User: A histidine in the zinc-binding motif marks this site on a zinc-dependent peptidase from Nitrospirales, and the binder is a nanobody.

Target: MFGFINGLLRRSHRERLRFAKFPSHWLEILKTNVPLYTQLSASDQDQLKWRVQVFLAEKRFEGCGGLTITDEMIVTIAGHACLLLLRRDTDFYPELYSILLYPSAFLVPVKRDFGDAPGIVHEGVDALCGEAWPTGAIVLSWDEVCKASLDDRDGTNVTVHEFAHLLDMEGGAADGTPILRNHKQYMGWVKVFEAEFQYLRRARRRGRSTVLDKYGTEHPAEFFAVATEAFFENPTALKQQHSALYSAIKGYYQQDPVMWLFRKK

Starting nanobody: QWQLVESGGGLVQAGGSLRLSCTASGFDFDSYHLGWYRQTAGNEREWVAFIRDDGSTKYADSVKGRFTISRDNAKNTVYLQMNSLKPEDTAVYYCAAGHRHDIRRPHWGQGTPVTVSS

Modelled complex:
């Protein structure tokens, strides 16, 4: 009963945000730091802006390691995170409560993580450097987040990667299989992903160049996350070299980034 | 199974030099950031030097100009050249390897002790 009432209140707040003015300086941040935004249709741009407003209203950002949180940081992260949600009508990462942002990876404290799953903090950890990480947090470094806006990126996006883990976990386990619509899609997904995971492992052993980040060989959950990065950041090469994988991911996200490349603004 | 093995530590006189090495296996070395950290008894582990997968470097102020980090991806090895050593550089030195997608859980070596005598 109380969860039902909170759900109604949250949906009411989200609907009011549809009519709020999107700040012009936030729009400039999206155009600059989330280059995929500029490739979206006008309708999809409006959907992304609304989702960014909801995300920023519901999630907490905390600056760590001497970092002061700015609008550039929160809008950049929200823009990338909400791109994954663009064709969804469900929740906004319901297990996530806070984003802890460090200036650089080398300033992240040495901590023992009590959870086994990548991405989200499942249990509080010992504070080796005097800083506690709450349950329901993810940890990002701003310098790595910024690399997604650079033209010399090799199809990597740490924000997209970390938020893909949250989608994977919606099914209750970080196993590289998000919630799918039906058994047929599930069976097709498992077949394609297992084959592609083993292909990537062979390519790593042989030292071959790959569209997919070889970090995806670490675990099936990591494979899903790096495949999501390639889908959004390097879609043409992914489709050309891994057409079945591209089709499975397209079916999950209900987006087709290859078609964005042909769209006029 | 991943592994990081440090070598090159030891006893050296103040003003001297040492070169630490850390050889890695069991993960895709080229895509990892590498770093050196150090720890004295009763204190928290402190960052010393960092080298990204793209080769860019950063140094703690206390070692800038004296220490040089480098990597050899063909040998899966990261180095720390330590020059003009001071007694306050005495510590156990740890190699670390971190991926941009898991910055909370780097791989750690076992450590190699360095003692700088006056």

How are the mutants judged?

Reply: Structures and outcomes alike are computed, with each effect judged by a model's interface score and nothing measured in a lab. Each mutant is compared with the current lead, initially the starting nanobody. Numbering is sequential along each chain.

User: What does H101K in CDR3 do?

Reply: His101 rests against the target's Val158, His161 and Tyr215 and hydrogen-bonds to Glu229. Predicted affinity is about unchanged, so the lead stays. Lysine forms salt bridges with target Asp213 and Glu229, but the binder's Arg100 loses its own bridge to Asp213, possibly offsetting the benefit.

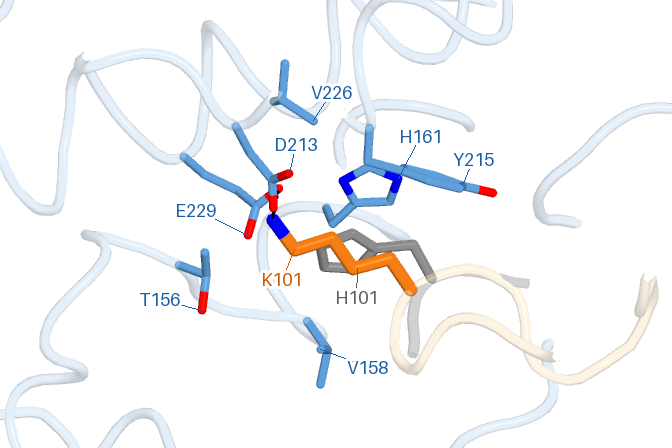
H101K, with the old side chain gray, the new one orange, and target residues including Asp213 and Glu229 blue. The close-ups each come from a single predicted structure, whose polar contacts are dashed; the discussion ignores those that don't recur across predictions.

User: And Y32L in CDR1?

Reply: Tyr32 grazes the target's Tyr215 and Glu218. The modelled interaction gets weaker. Leucine finds no lasting contact, perhaps because it lacks tyrosine's reach and hydroxyl.

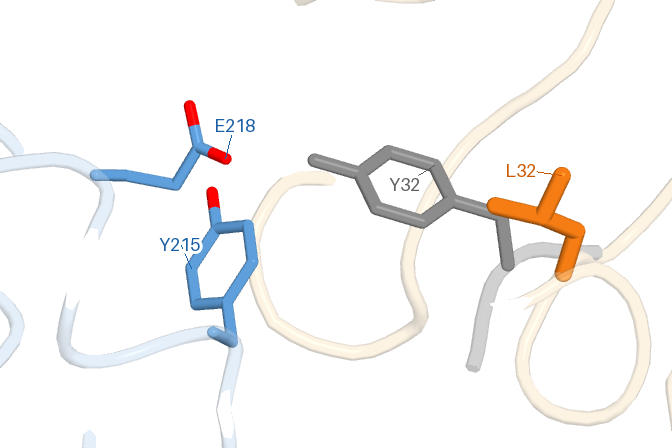
Y32L beside target Tyr215 and Glu218.

User: What about P106Q in CDR3?

Reply: The binder's Pro106 has no consistent partner. This mutant scores about the same and is not kept. Glutamine reaches target Val110, while the binder's Arg104 loses a hydrogen bond to the target backbone at Gly119, plausibly an even trade.

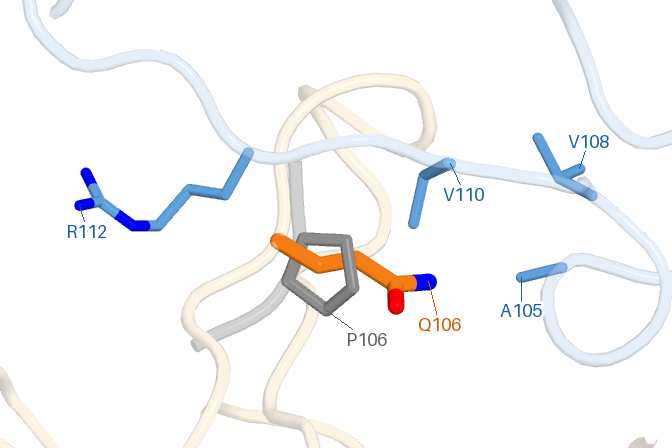
P106Q near target Val108 and Val110.

User: How does D28I/H101K fare?

Reply: Asp28 in CDR1 only brushes the target's Arg204 and Lys214, while His101 sits against target Val158, His161, Tyr215 and Glu229. The pair brings a predicted gain and becomes the current lead. Ile28 lies against Arg204 and Lys214, probably along their hydrocarbon stems, and Lys101 again bridges to target Asp213 and Glu229. Since H101K alone is neutral, Ile28 likely supplies the gain, by itself or together with the lysine.

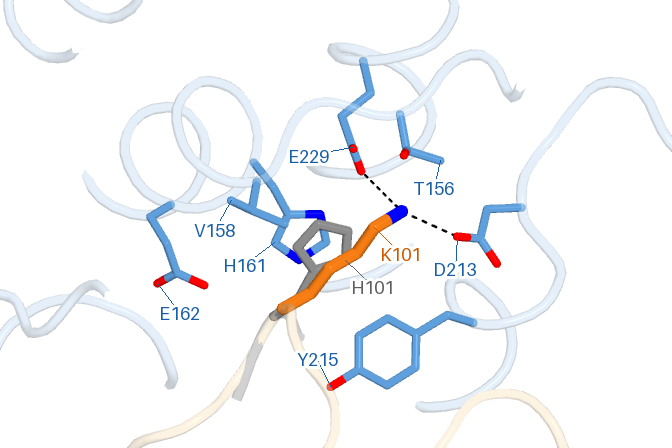
H101K, from D28I/H101K, among target His161, Asp213, Tyr215 and Glu229.

User: What happens with F27H?

Reply: Phe27 in CDR1 lightly touches the target's Arg204 and Glu218. Predicted affinity decreases. Histidine makes the same faint contacts, but neighbouring Ile28 loses its packing, so the phenylalanine may help position the loop.

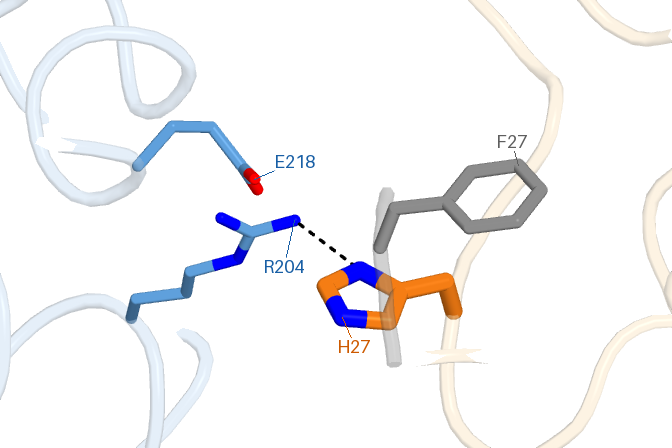
F27H beside target Arg204 and Glu218.

User: And I103F in CDR3?

Reply: Ile103 nestles among the target's Ala105, Val108, Val139, Leu140 and Ser141. The mutant is inferior by the score. Phenylalanine gives up Val108 and Leu140, suggesting that a broad ring fits this largely nonpolar patch less well than a compact, branched chain.

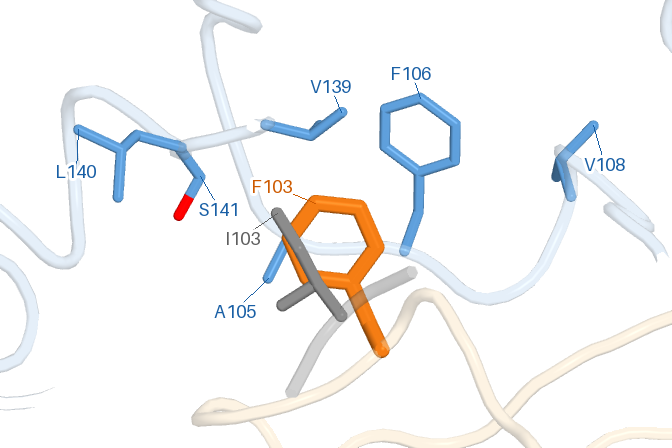
I103F among target Ala105, Val108, Val139 and Leu140.

User: What does Y32R/K101L do?

Reply: In the current lead, Tyr32 hydrogen-bonds to target Glu218, and Lys101 pairs with target Asp213 and Glu229. The predicted loss is large. The model cannot place this nanobody reliably, so there are no new contacts to interpret. Losing those polar links may matter, but neither replacement can be singled out.

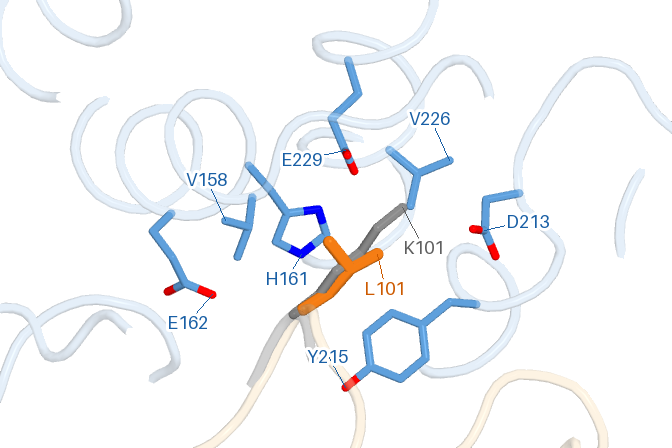
K101L, from Y32R/K101L, with target His161, Asp213 and Glu229.

User: How about K58N in CDR2?

Reply: Lys58 leans on the target's Phe106. The modelled interaction gets stronger, and this replacement is carried forward. Asparagine touches the same ring, so the contacts do not explain the gain.

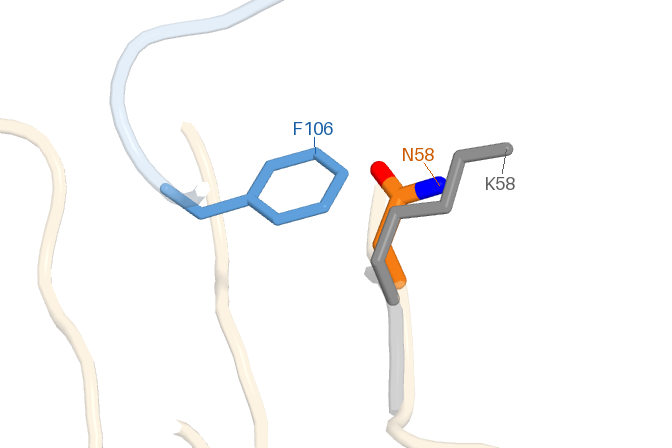
K58N beside target Phe106.

User: What comes of H99K/R104S, both in CDR3?

Reply: His99 contacts target Tyr215. Arg104 lies against target Val121, Trp133 and Val139 and hydrogen-bonds to the backbone of Ala117, Gly119 and Ile120. The mutant is far less likely to bind, by the model. Lys99 keeps Tyr215 and adds a salt bridge to target Asp213, while Ser104 loses Val121 and those backbone bonds. Serine's short reach is a plausible cause, though the pairing leaves that uncertain.

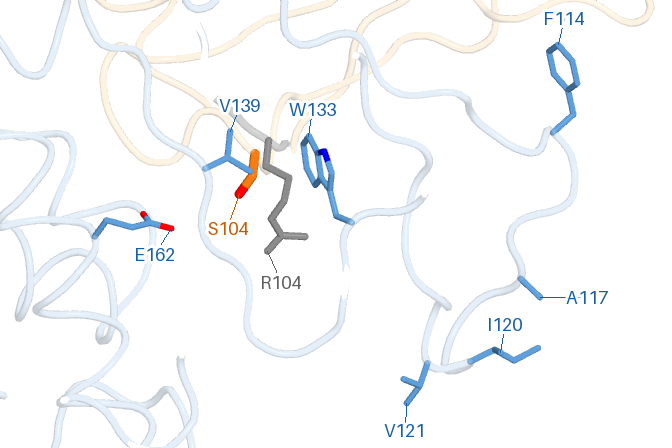
R104S, from H99K/R104S, near target Ala117, Val121, Trp133 and Val139.

User: And S31I in CDR1?

Reply: Ser31 makes no persistent contact with the target. The replacement gives a predicted loss. Isoleucine does reach target Tyr215, and no other contact disappears, so the cause is unclear.

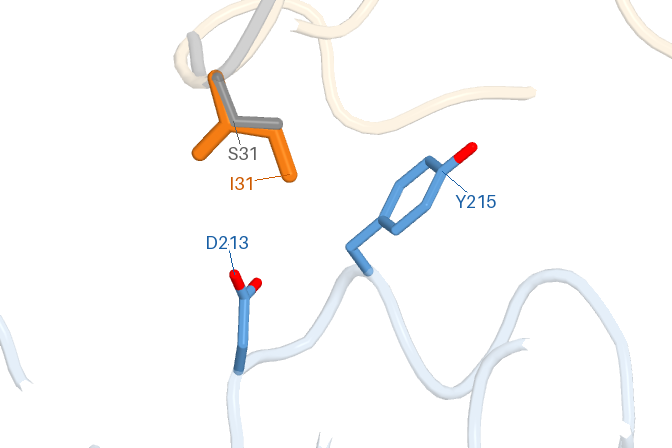
S31I near target Asp213 and Tyr215.

User: What does K101Y do?

Reply: Lys101 touches the target's Thr156, His161 and Tyr215 and forms salt bridges with Asp213 and Glu229. Predicted affinity increases, making this the current lead. Tyrosine fits against target Val158, His161, Tyr215 and Glu229 and hydrogen-bonds to that glutamate. These contacts resemble the original histidine's, so the larger ring with its polar tip may simply fill the space better than histidine or lysine. A positive charge appears unnecessary.

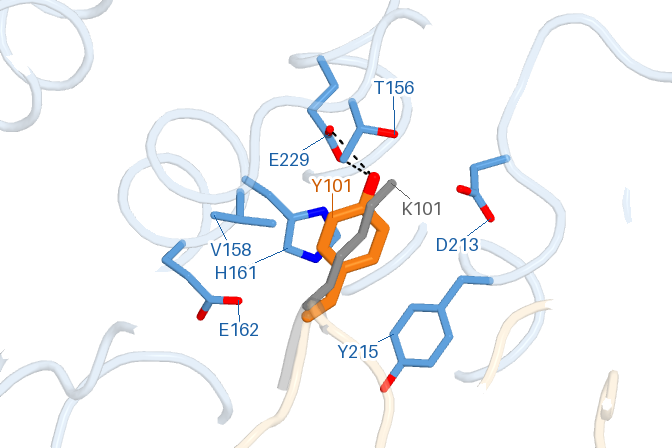
K101Y among target Val158, His161, Tyr215 and Glu229.

User: How does I103P/R104S fare?

Reply: Ile103 occupies the patch around target Val108 and Val139, while Arg104 meets target Val121, Trp133, Val139 and the Ala117 backbone. The modelled interaction gets weaker. Proline only skims the patch, and serine retains just Trp133. Both positions lose packing, so either or both could be responsible.

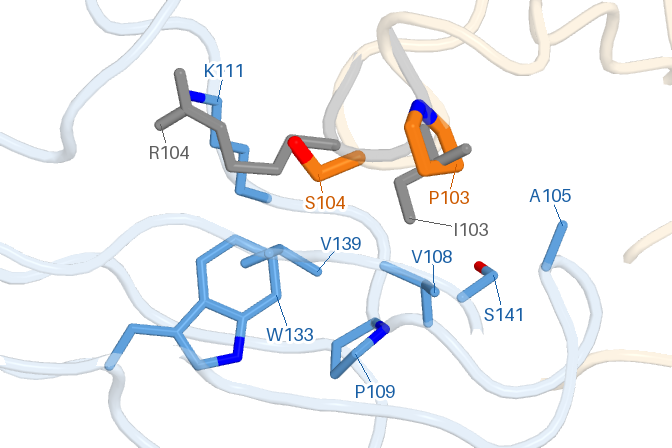
I103P/R104S with target Ala105, Val108, Trp133 and Val139.

User: What about R104G?

Reply: Arg104 again starts out against target Val121, Trp133 and Val139, bonded to the Ala117 backbone. Predicted affinity decreases. Glycine makes only glancing contacts, around target Val108 to Phe114. This single replacement suggests that arginine's long stem and hydrogen-bonding tip matter in their own right, although added loop flexibility could also contribute.

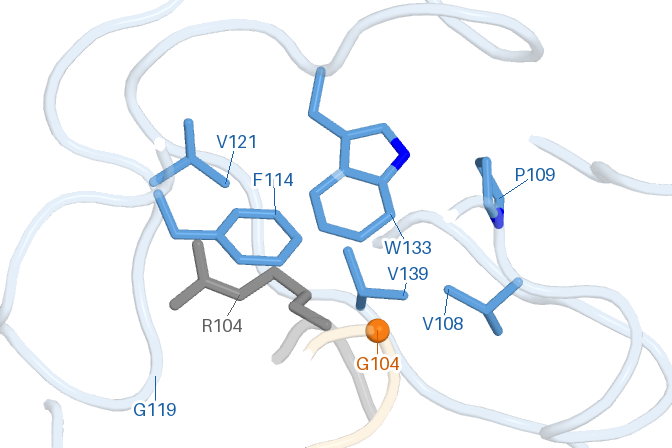
R104G near target Val108, Val121, Trp133 and Val139.

User: And S31I on the lead that carries Tyr101?

Reply: Ser31 still has no stable partner. The mutant is far inferior by the score. Isoleucine again meets target Tyr215, which does not account for the loss. It might crowd a residue that the binder's His99 and Tyr101 already use.

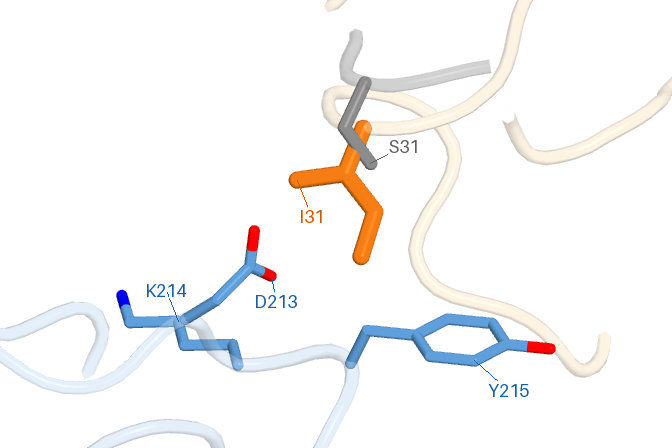
S31I near target Asp213, Lys214 and Tyr215.

User: Which design is best overall?

Reply: D28I/K58N/H101Y is far superior to the start by the score, and its interface is predicted with confidence.

Final nanobody: QWQLVESGGGLVQAGGSLRLSCTASGFIFDSYHLGWYRQTAGNEREWVAFIRDDGSTNYADSVKGRFTISRDNAKNTVYLQMNSLKPEDTAVYYCAAGHRYDIRRPHWGQGTPVTVSS

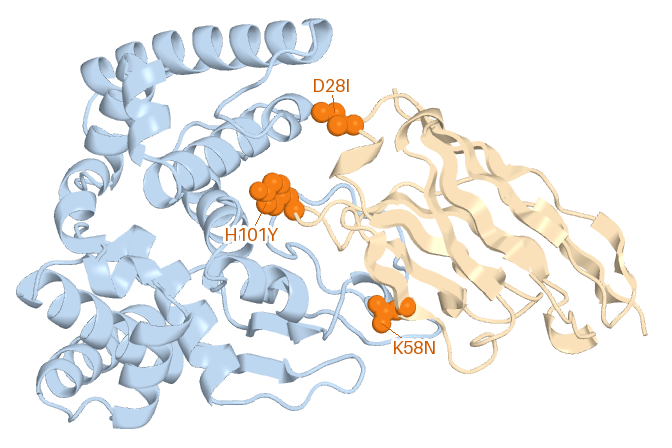
The final complex, with the target pale blue, the binder pale orange and the D28I/K58N/H101Y side chains as orange spheres.

User: What does this target want from a binder?

Reply: The predictions favor an interface centred on CDR3. It has tyrosine at 101, packing by target His161 and bonding to Glu229, compact isoleucine at 103 in the nonpolar patch, and arginine at 104, reaching across target Trp133 to the backbone of Ala117.

Around that core, they favor a nonpolar Ile28 against target Arg204 and Lys214, with Phe27 and Tyr32 retained. Asn58 joins the binder's Trp47 and Phe50 around target Phe106. The binder's His33, Arg52 and Arg100 meet the target's acidic Asp143 and Glu144, though no mutant tests them.

The predictions disfavor phenylalanine at 103, stripping the side chain from 104, histidine at 27, leucine at 32 and the Y32R/K101L pair. They also disfavor isoleucine at 31, where an added contact comes with lower predicted affinity in both backgrounds.